# Substitutions in an antibody Fv designed against FliW

The target is the bacterial flagellar assembly factor FliW.

Target sequence: MRIYTRQFGELTVSEDKVIYFEEGIIGFPEYKRFVLLETDVDRPFLWLMSLDEPEFCLPLLPGDVVEGYREGISLYLKGRRDQAVYVVVTLGREPESVTVNLKGPILIDVKNGKGRQVIIDSDAFALSYPLLGDVDTDKEAR

Starting Fv, with each chain numbered sequentially: VH: QVQLVQSGAEVKKPGASVKVSCKAFGYTSTNYAIHWVRQAPGQGLEWVGWIYLKLYWTWYAQKFQGRVTMTRDTSISTAYMELSRLRSDDTAVYYCARTPRSSGPSNPSWGQGTMVTVSS VL: DIQMTQSPSSVSASVGDRVTIACQASQYIDNYLNWYQQRPGKAPQLLIYKASNLQSGVPSRFSGSGSGTDFTLTINSLQPEDFATYYCQQGQTYTYTFGGGTKLEIK

Predicted starting complex, target first:
């Protein structure tokens, strides 16, 4: 299928690349069909774009950018070892203000074309976890 | 406290490539960006780009897009800058630097510089 | 990329003088502006970050001011070690652009 987007121009999306979110994205239950886009210019970020509303597009990172994250949320994976774990990125005005959402990961079963967003019910996981910035300042102060 | 040590001087012909290394000592975390800044003889500072070591995230100045590639090896705390299709006006000292964060610098550091000379 | 215009390109001054150096950004950068000092043959050193904050170890005779697009570095009571080249640098966006530099020479 052909889709015009403001961000990516015209795209051709084959049906086998569509990822179905049965319950949509939190706050947007009507957006159920998505594609995961990777481009060299946007590395390391991926884009989860709605086919129902192509202007709805979330930047993602693999969850392993946060050490131990997949293990920390293992209860929410329900024993499915082949799910890819992504975190939603909030881009800032500068690299040091980029955050990732650890409470609302996106889980994708690429083989079956199924996705879901889950809510992690734990105060151990932040909504706005700094990607670059809150690392050990004691080492820098010496 | 953090020391950045760069590879030695290079002499290259036009059309060649150069790869400069920048090794960090005294701080082994990959949670910072390394910037590359060059200075032609008698000229000002010119930013080339940065690389964030943790997740291989790069950003290049528009002037160098398509000619520069920044890479890293986190196991040895080393960043690299490669500049291709060299021409005589690429002759400069190339510095690596650990830059201030947006919230303010903790401990900015600069490498000693690497002279790259491009001559026919 | 954001362009930084720095003026003057050089200044002659005497020990004890007050010197001001201007820097203008091609677009709004809030207060994300740094000042560097570079002595001949040496790497640059940070003086001022976020327009007006002195880096640790920098003498209080240095001060920075401004926001938006127009910024000033001021050196009060110039000392012999202050004769160097000074650069402004913006870091608001994902880029890191320097001004052209101001060489401060002894009169």
């Amino acid at each position: 299928m052909r889709i015009y987007t403001r961000q990516f121009g015209e795209l051709t999306v084959s049906e086998d690349k569509v990822i179905y979110f049965e319950e949509g994205i939190i706050g947007f239950p009507e957006y159920k069909r998505f594609v995961l886009l990777e481009t060299d210019v946007d590395r390391p970020f991926l884009w989860l774009m709605s086919l129902d509303e192509p202007e709805f597009c979330l930047p993602l990172l693999p969850g392993d950018v946060v050490e131990g994250y997949r293990e920390g949320i293992s209860l929410y994976l329900k024993g499915r070892r082949d799910q890819a774990v992504y975190v939603v990125v909030t881009l800032g005005r500068e690299p040091e203000s980029v955050t990732v959402n650890l409470k609302g990961p996106i889980l994708i079963d690429v083989k079956n074309g199924k996705g879901r967003q889950v809510i992690i019910d734990s105060d151990a996981f932040a909504l706005s976890y700094p990607l670059l910035g809150d690392v050990d300042t004691d080492k820098e102060a010496r | 406290q953090v020391q950045l040590v760069q590879s030695g001087a290079e002499v290259k012909k036009p059309g060649a490539s150069v790869k400069v290394s920048c090794k960090a000592f005294g701080y082994t975390s990959t949670n910072y960006a390394i910037h590359w800044v060059r200075q032609a003889p008698g000229q000002g500072l010119e930013w080339v780009g940065w690389i964030y070591l943790k997740l291989y995230w790069t950003w290049y100045a528009q002037k160098f897009q398509g000619r520069v590639t920044m890479t890293r090896d986190t196991s040895i705390s080393t960043a690299y800058m490669e500049l291709s299709r060299l021409r005589s006006d690429d002759t400069a000292v190339y510095y690596c630097a650990r830059t201030p964060r947006s919230s303010g610098p903790s401990n900015p550091s600069w490498g000693q510089g690497t002279m790259v000379t491009v001559s026919s | 990329d954001i362009q930084m215009t720095q003026s003057p390109s050089s200044v002659s001054a005497s020990v004890g003088d007050r010197v001001t150096i201007a820097c203008q950004a091609s677009q709004y950068i809030d207060n994300y502006l740094n000042w560097y000092q570079q002595r001949p043959g040496k790497a640059p050193q940070l003086l001022i970050y976020k327009a007006s904050n002195l880096q640790s170890g920098v003498p209080s005779r240095f001060s920075g001011s401004g926001s938006g697009t127009d910024f000033t570095l001021t050196i009060n009571s110039l000392q012999p070690e202050d004769f160097a080249t000074y650069y402004c640098q913006q870091g608001q966006t994902y880029t890191y652009t320097f001004g052209g530099g101001t060489k401060l020479e002894i009169k």

Every structure and outcome here reflects how a prediction model sees the interface, and none comes from an experiment.

1. Heavy-chain Asn31→Tyr has a negative predicted effect relative to the starting design, which remains the parent, meaning the best design so far. Asn31, in CDR-H1, rests against FliW Val135, whereas the tyrosine variant cannot be placed on the target with confidence. The aromatic ring may be too bulky for this site.

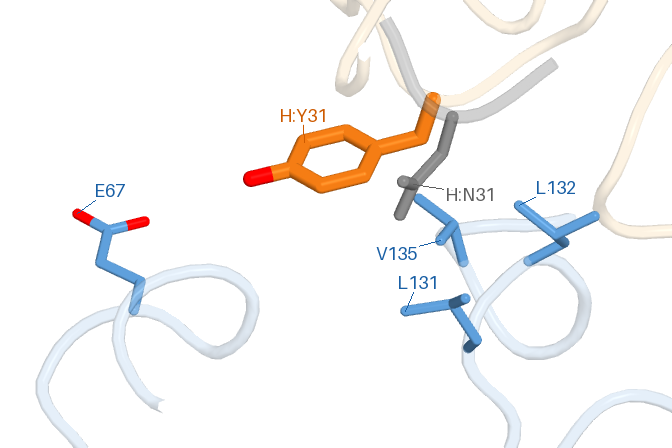
Heavy-chain Asn31→Tyr overlaid on the parent's pose near FliW Glu67, Leu131, Leu132 and Val135, with the old side chain gray, the new one orange and target residues blue. Throughout, dashed lines are the polar contacts of just the one model drawn; the discussion ignores those that don't recur across predictions.

2. Light-chain Gln92→Arg gives a poorer predicted binder and is set aside. The CDR-L3 glutamine only grazes FliW Arg93 and Glu94, and with arginine the binding geometry becomes uncertain. A plausible cause is repulsion between the new positive charge and the target's Arg93.

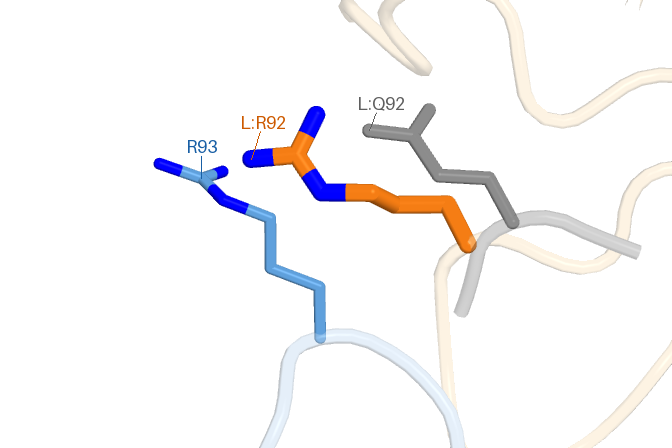
Light-chain Gln92→Arg beside FliW Arg93.

3. For heavy-chain Trp57→Leu/light-chain Gln92→Tyr, the predicted effect is strongly negative, and the parent stands. Trp57, in CDR-H2, lies against FliW Pro44, Phe45, Pro95 and Val98, while Gln92 makes only marginal contact. No reliable complex emerges for the variant. Removing a large ring from a hydrophobic patch is the likelier cause, but this pair cannot separate the two substitutions.

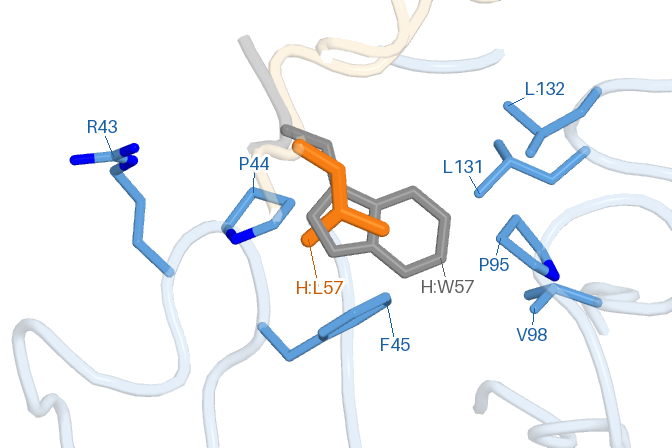
Heavy-chain Trp57→Leu overlaid on the parent's pose, with FliW Arg43, Pro44, Phe45, Pro95, Val98, Leu131 and Leu132.

4. The heavy-chain Leu55→Ile/Ser106→Asp variant is a better predicted binder and becomes the parent. In CDR-H2, Leu55 contacts FliW Pro44, Val65 and Leu131, while isoleucine settles against Leu131 and Leu132. In CDR-H3, Ser106 has no consistent partner, and aspartate just reaches FliW Lys139. Heavy-chain Arg101 also gains packing and a salt bridge with FliW Asp138. Either the altered hydrophobic shape or the added negative charge could be responsible.

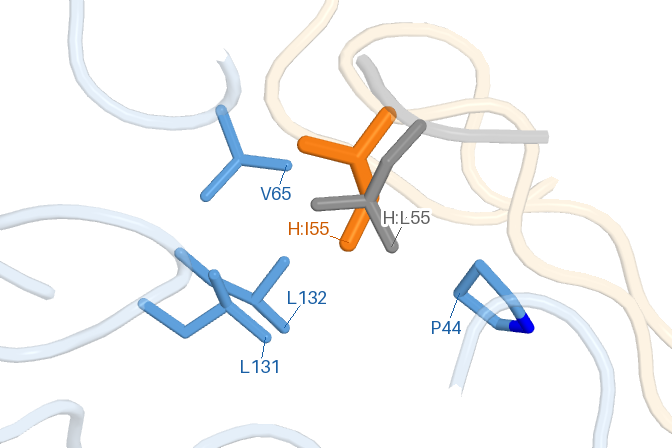
Heavy-chain Leu55→Ile among FliW Pro44, Val65, Leu131 and Leu132.

5. Heavy-chain Arg98→Asn is about neutral in the prediction and is not kept. This CDR-H3 arginine forms a salt bridge with FliW Glu140, whereas the shorter, uncharged asparagine finds no lasting contact. Heavy-chain Arg101 loses its hold on FliW Asp138 as well. Neither ion pair appears essential, perhaps because water competes well for these charges.

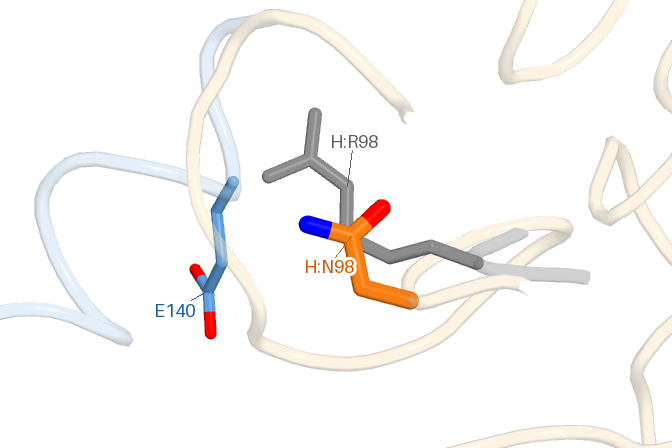
Heavy-chain Arg98→Asn beside FliW Glu140.

6. Heavy-chain Tyr52→Asp yields a much poorer predicted binder, so tyrosine stays. In CDR-H2, it fits against FliW Pro95 and Leu132 and hydrogen-bonds to Glu96. With aspartate, the Fv has no well-defined placement. The substitution probably costs twice, removing the ring's packing and bringing a negative charge toward the target's glutamate.

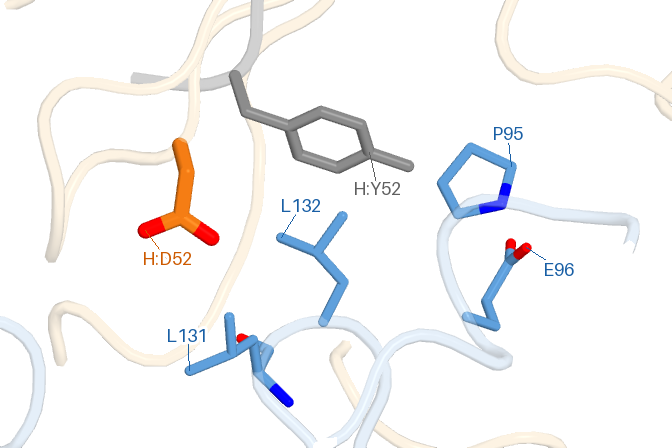
Heavy-chain Tyr52→Asp with FliW Pro95, Glu96, Leu131 and Leu132.

7. With heavy-chain Gly104→Ala, predicted binding is essentially unchanged, and the parent is retained. The CDR-H3 glycine has no persistent target contact. Alanine's methyl group brushes FliW Val135, while heavy-chain Arg101 stops packing against FliW Asp138. There seems to be room for a side chain here, but little to gain from it.

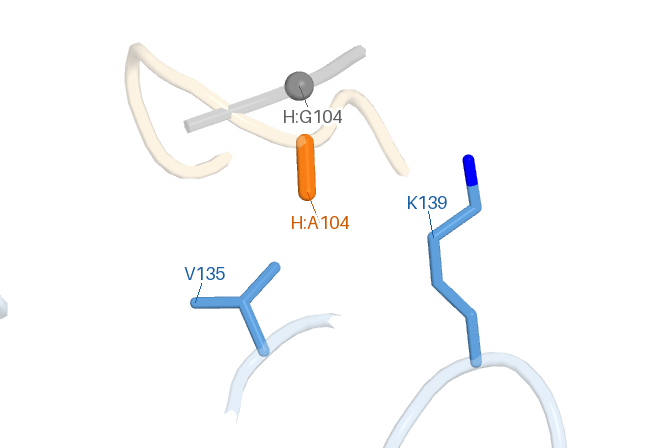
Heavy-chain Gly104→Ala near FliW Val135 and Lys139.

8. The predicted effect of heavy-chain Trp57→Tyr is strongly negative, and the variant is dropped. In this parent, tryptophan spans FliW Pro44, Phe45, Pro95, Val98, Leu131 and Leu132. Tyrosine leaves the complex without a dependable arrangement. Aromatic character alone seems insufficient, presumably because a smaller, more polar ring cannot cover the same nonpolar surface.

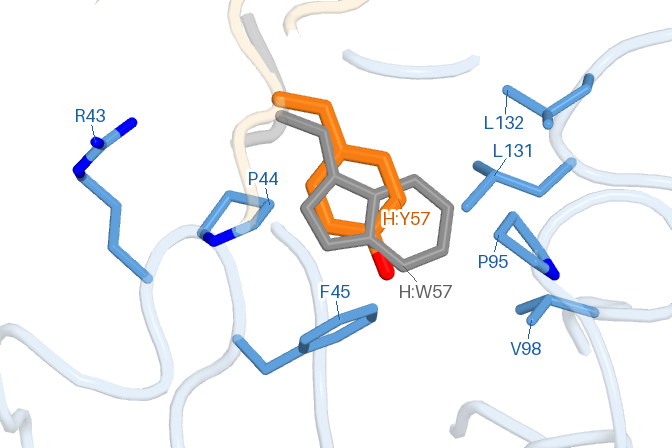
Heavy-chain Trp57→Tyr overlaid on the parent's pose, with FliW Arg43, Pro44, Phe45, Pro95, Val98, Leu131 and Leu132.

9. Light-chain Thr93→Gly has a positive predicted effect and is carried forward. The CDR-L3 threonine lightly touches FliW Arg93, and glycine makes similarly faint contact with Arg93, Glu94 and Pro95. The Fv shifts on the target, and heavy-chain Arg101 loses its packing and salt bridge with FliW Asp138. These contacts do not explain the gain, although glycine's flexibility might let the loop sit more comfortably.

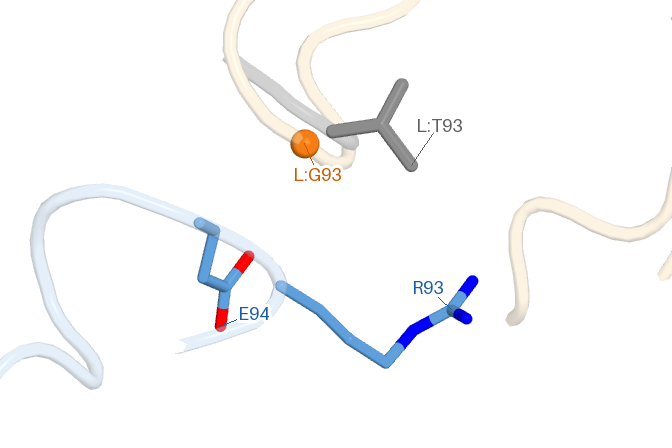
Light-chain Thr93→Gly near FliW Arg93 and Glu94, with the parent overlaid on the variant's pose.

10. Heavy-chain Trp57→Leu, now made alone, gives a far poorer predicted binder and is rejected. Tryptophan covers the same hydrophobic patch as in variant 8, and with leucine no trustworthy placement is found. This substitution could therefore account for the result of variant 3, leaving the effect of light-chain Tyr92 unknown. Together, leucine and tyrosine suggest that the site needs the breadth of the indole ring.

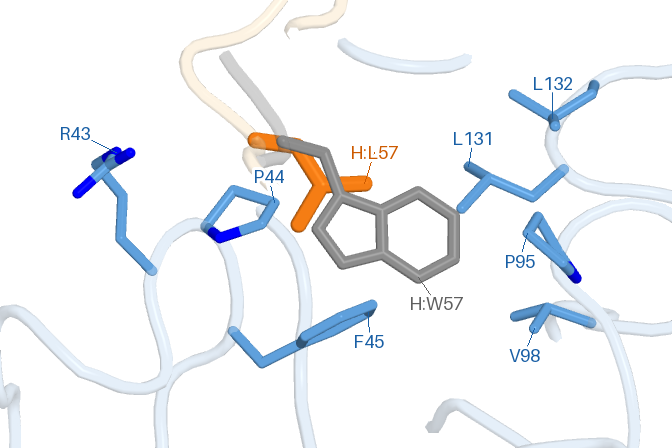
Heavy-chain Trp57→Leu overlaid on the parent's pose, with FliW Arg43, Pro44, Phe45, Pro95, Val98, Leu131 and Leu132.

11. Light-chain Gln92→Asp produces a better predicted binder, which becomes the parent. Glutamine's glancing contact with FliW Arg93 and Glu94 gives way to a salt bridge with Arg93. The pose shifts, bringing heavy-chain Asn31 and Tyr32 against FliW Gly133, with a hydrogen bond between the Asn31 and Gly133 backbones. Meanwhile, heavy-chain Trp57 leaves FliW Leu131, and heavy-chain Arg101 loses its packing and salt bridge with FliW Glu96. Charge complementarity with Arg93 would explain both this result and the opposite effect of arginine in variant 2.

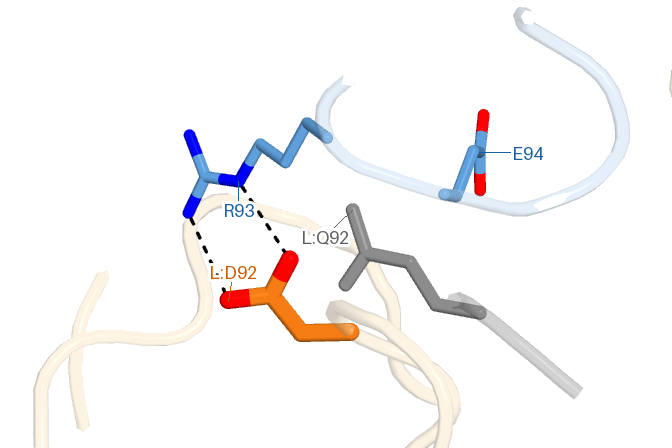
Light-chain Gln92→Asp beside FliW Arg93 and Glu94.

12. Heavy-chain Asn31→Ser makes little predicted difference, so asparagine remains. Serine preserves the packing against FliW Leu132 and the backbone-to-backbone hydrogen bond with Gly133, but gives up asparagine's packing and additional hydrogen bond there. Read alongside variant 1, this suggests that compact size matters more than the amide group.

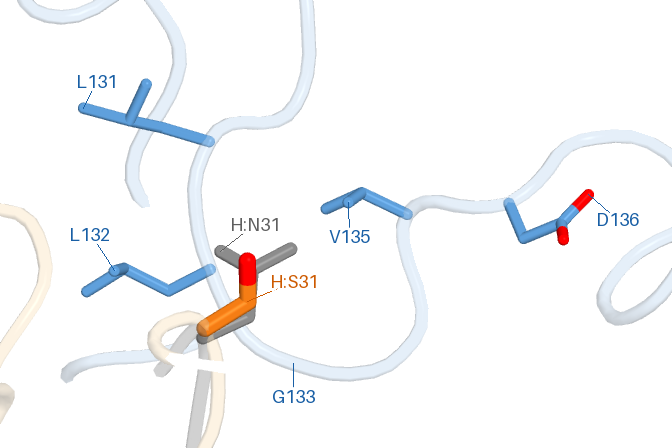
Heavy-chain Asn31→Ser with FliW Leu131, Leu132, Gly133, Val135 and Asp136.

13. For heavy-chain Gly104→Lys, the predicted effect is roughly neutral, and the parent is unchanged. Glycine has no regular partner on the target, and lysine only skims FliW Asp134. Opposite charges in such loose contact probably contribute little. As with alanine, the position tolerates a side chain without evident benefit.

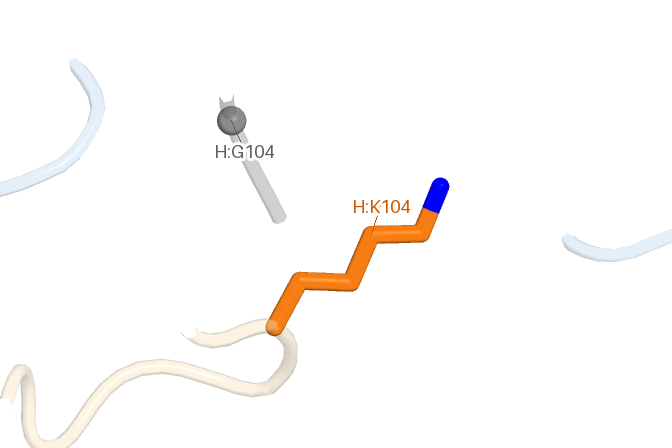
Heavy-chain Gly104→Lys, with the parent overlaid on the variant's pose and no FliW residue close enough to draw.

14. Heavy-chain Tyr56→Arg has a large negative predicted effect and is discarded. The CDR-H2 tyrosine lies against FliW Arg43 and hydrogen-bonds to it through its own backbone. Arginine instead places a positive charge next to Arg43, making repulsion the likely cause. Heavy-chain Asn31 and Tyr32 also lose the contacts gained in variant 11. New interactions elsewhere, including a hydrogen bond from heavy-chain Ser102 to FliW Glu94, do not compensate.

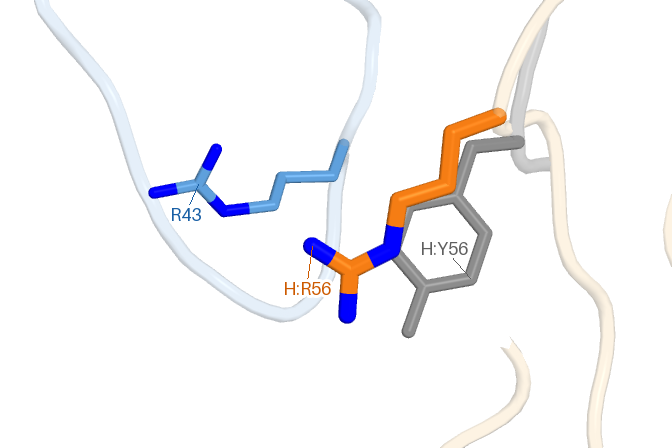
Heavy-chain Tyr56→Arg beside FliW Arg43.

15. The heavy-chain Ile55→Met variant is a much poorer predicted binder, and isoleucine is kept. In this parent, Ile55 nestles among FliW Pro44, Val65, Leu131 and Leu132. Methionine retains only Leu131 of these and reaches Leu61. The Fv moves, and CDR-H1 loses its packing and backbone pairing with FliW Gly133, although heavy-chain Trp57 and Arg101 gain contacts. Since leucine and isoleucine are both accommodated, the site may prefer a compact, branched side chain to a long, flexible one.

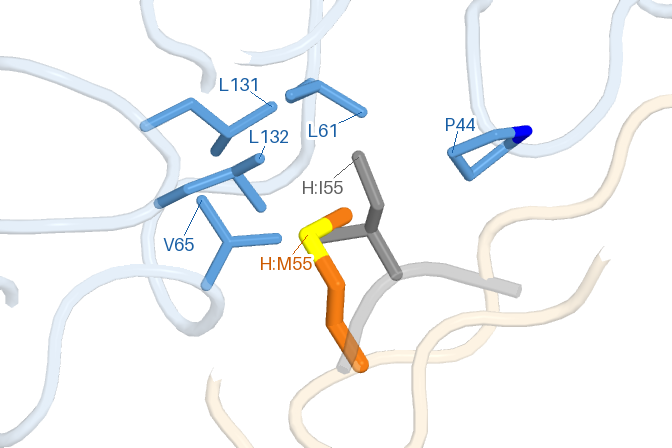
Heavy-chain Ile55→Met among FliW Pro44, Leu61, Val65, Leu131 and Leu132.

16. With heavy-chain Trp50→Tyr/Pro105→Tyr, the predicted effect is strongly negative, and neither substitution is adopted. Trp50, in CDR-H2, presses against FliW Pro95, which tyrosine scarcely reaches. Pro105, in CDR-H3, rests on FliW Arg142, whereas its replacement only grazes Glu94. CDR-H1 again loses contacts with FliW Gly133, and new hydrogen bonds to the target's backbone at Leu132 and Arg93 do not make up the difference. Lost packing is a reasonable explanation, but it cannot be assigned to either substitution alone.

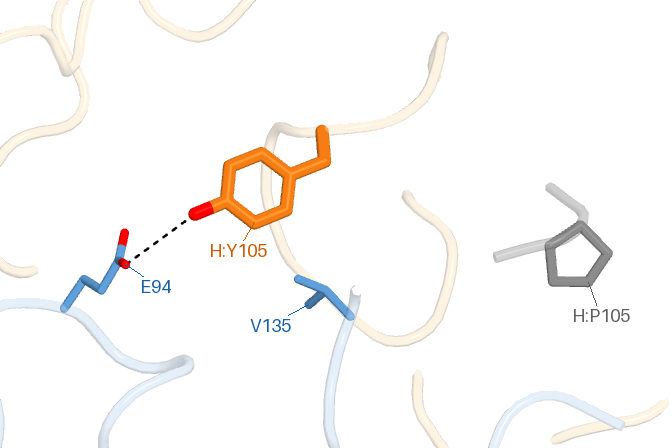
Heavy-chain Pro105→Tyr near FliW Glu94 and Val135, with the parent overlaid on the variant's pose.

The best of the series is variant 11, which carries heavy-chain Leu55→Ile/Ser106→Asp and light-chain Gln92→Asp/Thr93→Gly. It is a far better predicted binder than the starting design, and its interface is modelled with confidence.

Final Fv: VH: QVQLVQSGAEVKKPGASVKVSCKAFGYTSTNYAIHWVRQAPGQGLEWVGWIYLKIYWTWYAQKFQGRVTMTRDTSISTAYMELSRLRSDDTAVYYCARTPRSSGPDNPSWGQGTMVTVSS VL: DIQMTQSPSSVSASVGDRVTIACQASQYIDNYLNWYQQRPGKAPQLLIYKASNLQSGVPSRFSGSGSGTDFTLTINSLQPEDFATYYCQQGDGYTYTFGGGTKLEIK

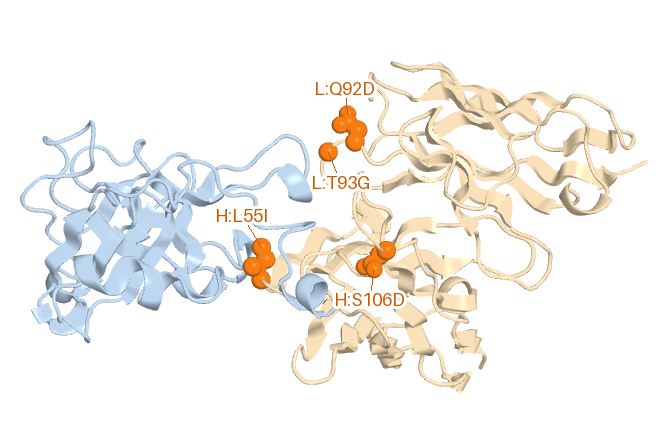
The final complex, with FliW pale blue, the Fv pale orange and side chains that differ from the start shown as orange spheres.

Against FliW, the predictions favor a closely fitted hydrophobic core built on CDR-H2. Heavy-chain position 57 calls for tryptophan, which in the final design covers FliW Pro44, Phe45, Leu91, Pro95 and Leu132, and position 55 suits a branched aliphatic residue such as isoleucine. Heavy-chain Tyr52 supplies packing and a hydrogen bond to FliW Glu96, while heavy-chain Tyr56 lies against FliW Arg43. Heavy-chain Trp50 and Pro105 are worth retaining, although they are tested only together.

Around this core, the predictions favor aspartate at light-chain position 92, facing FliW Arg93, with glycine beside it at light-chain position 93. A small polar residue suits heavy-chain position 31, whereas heavy-chain positions 98 and 104 tolerate the substitutions tried. The changes to avoid are positive charges near FliW Arg43 or Arg93 and, in the heavy chain, a smaller residue at 57, aspartate at 52, methionine at 55 or a bulky ring at 31.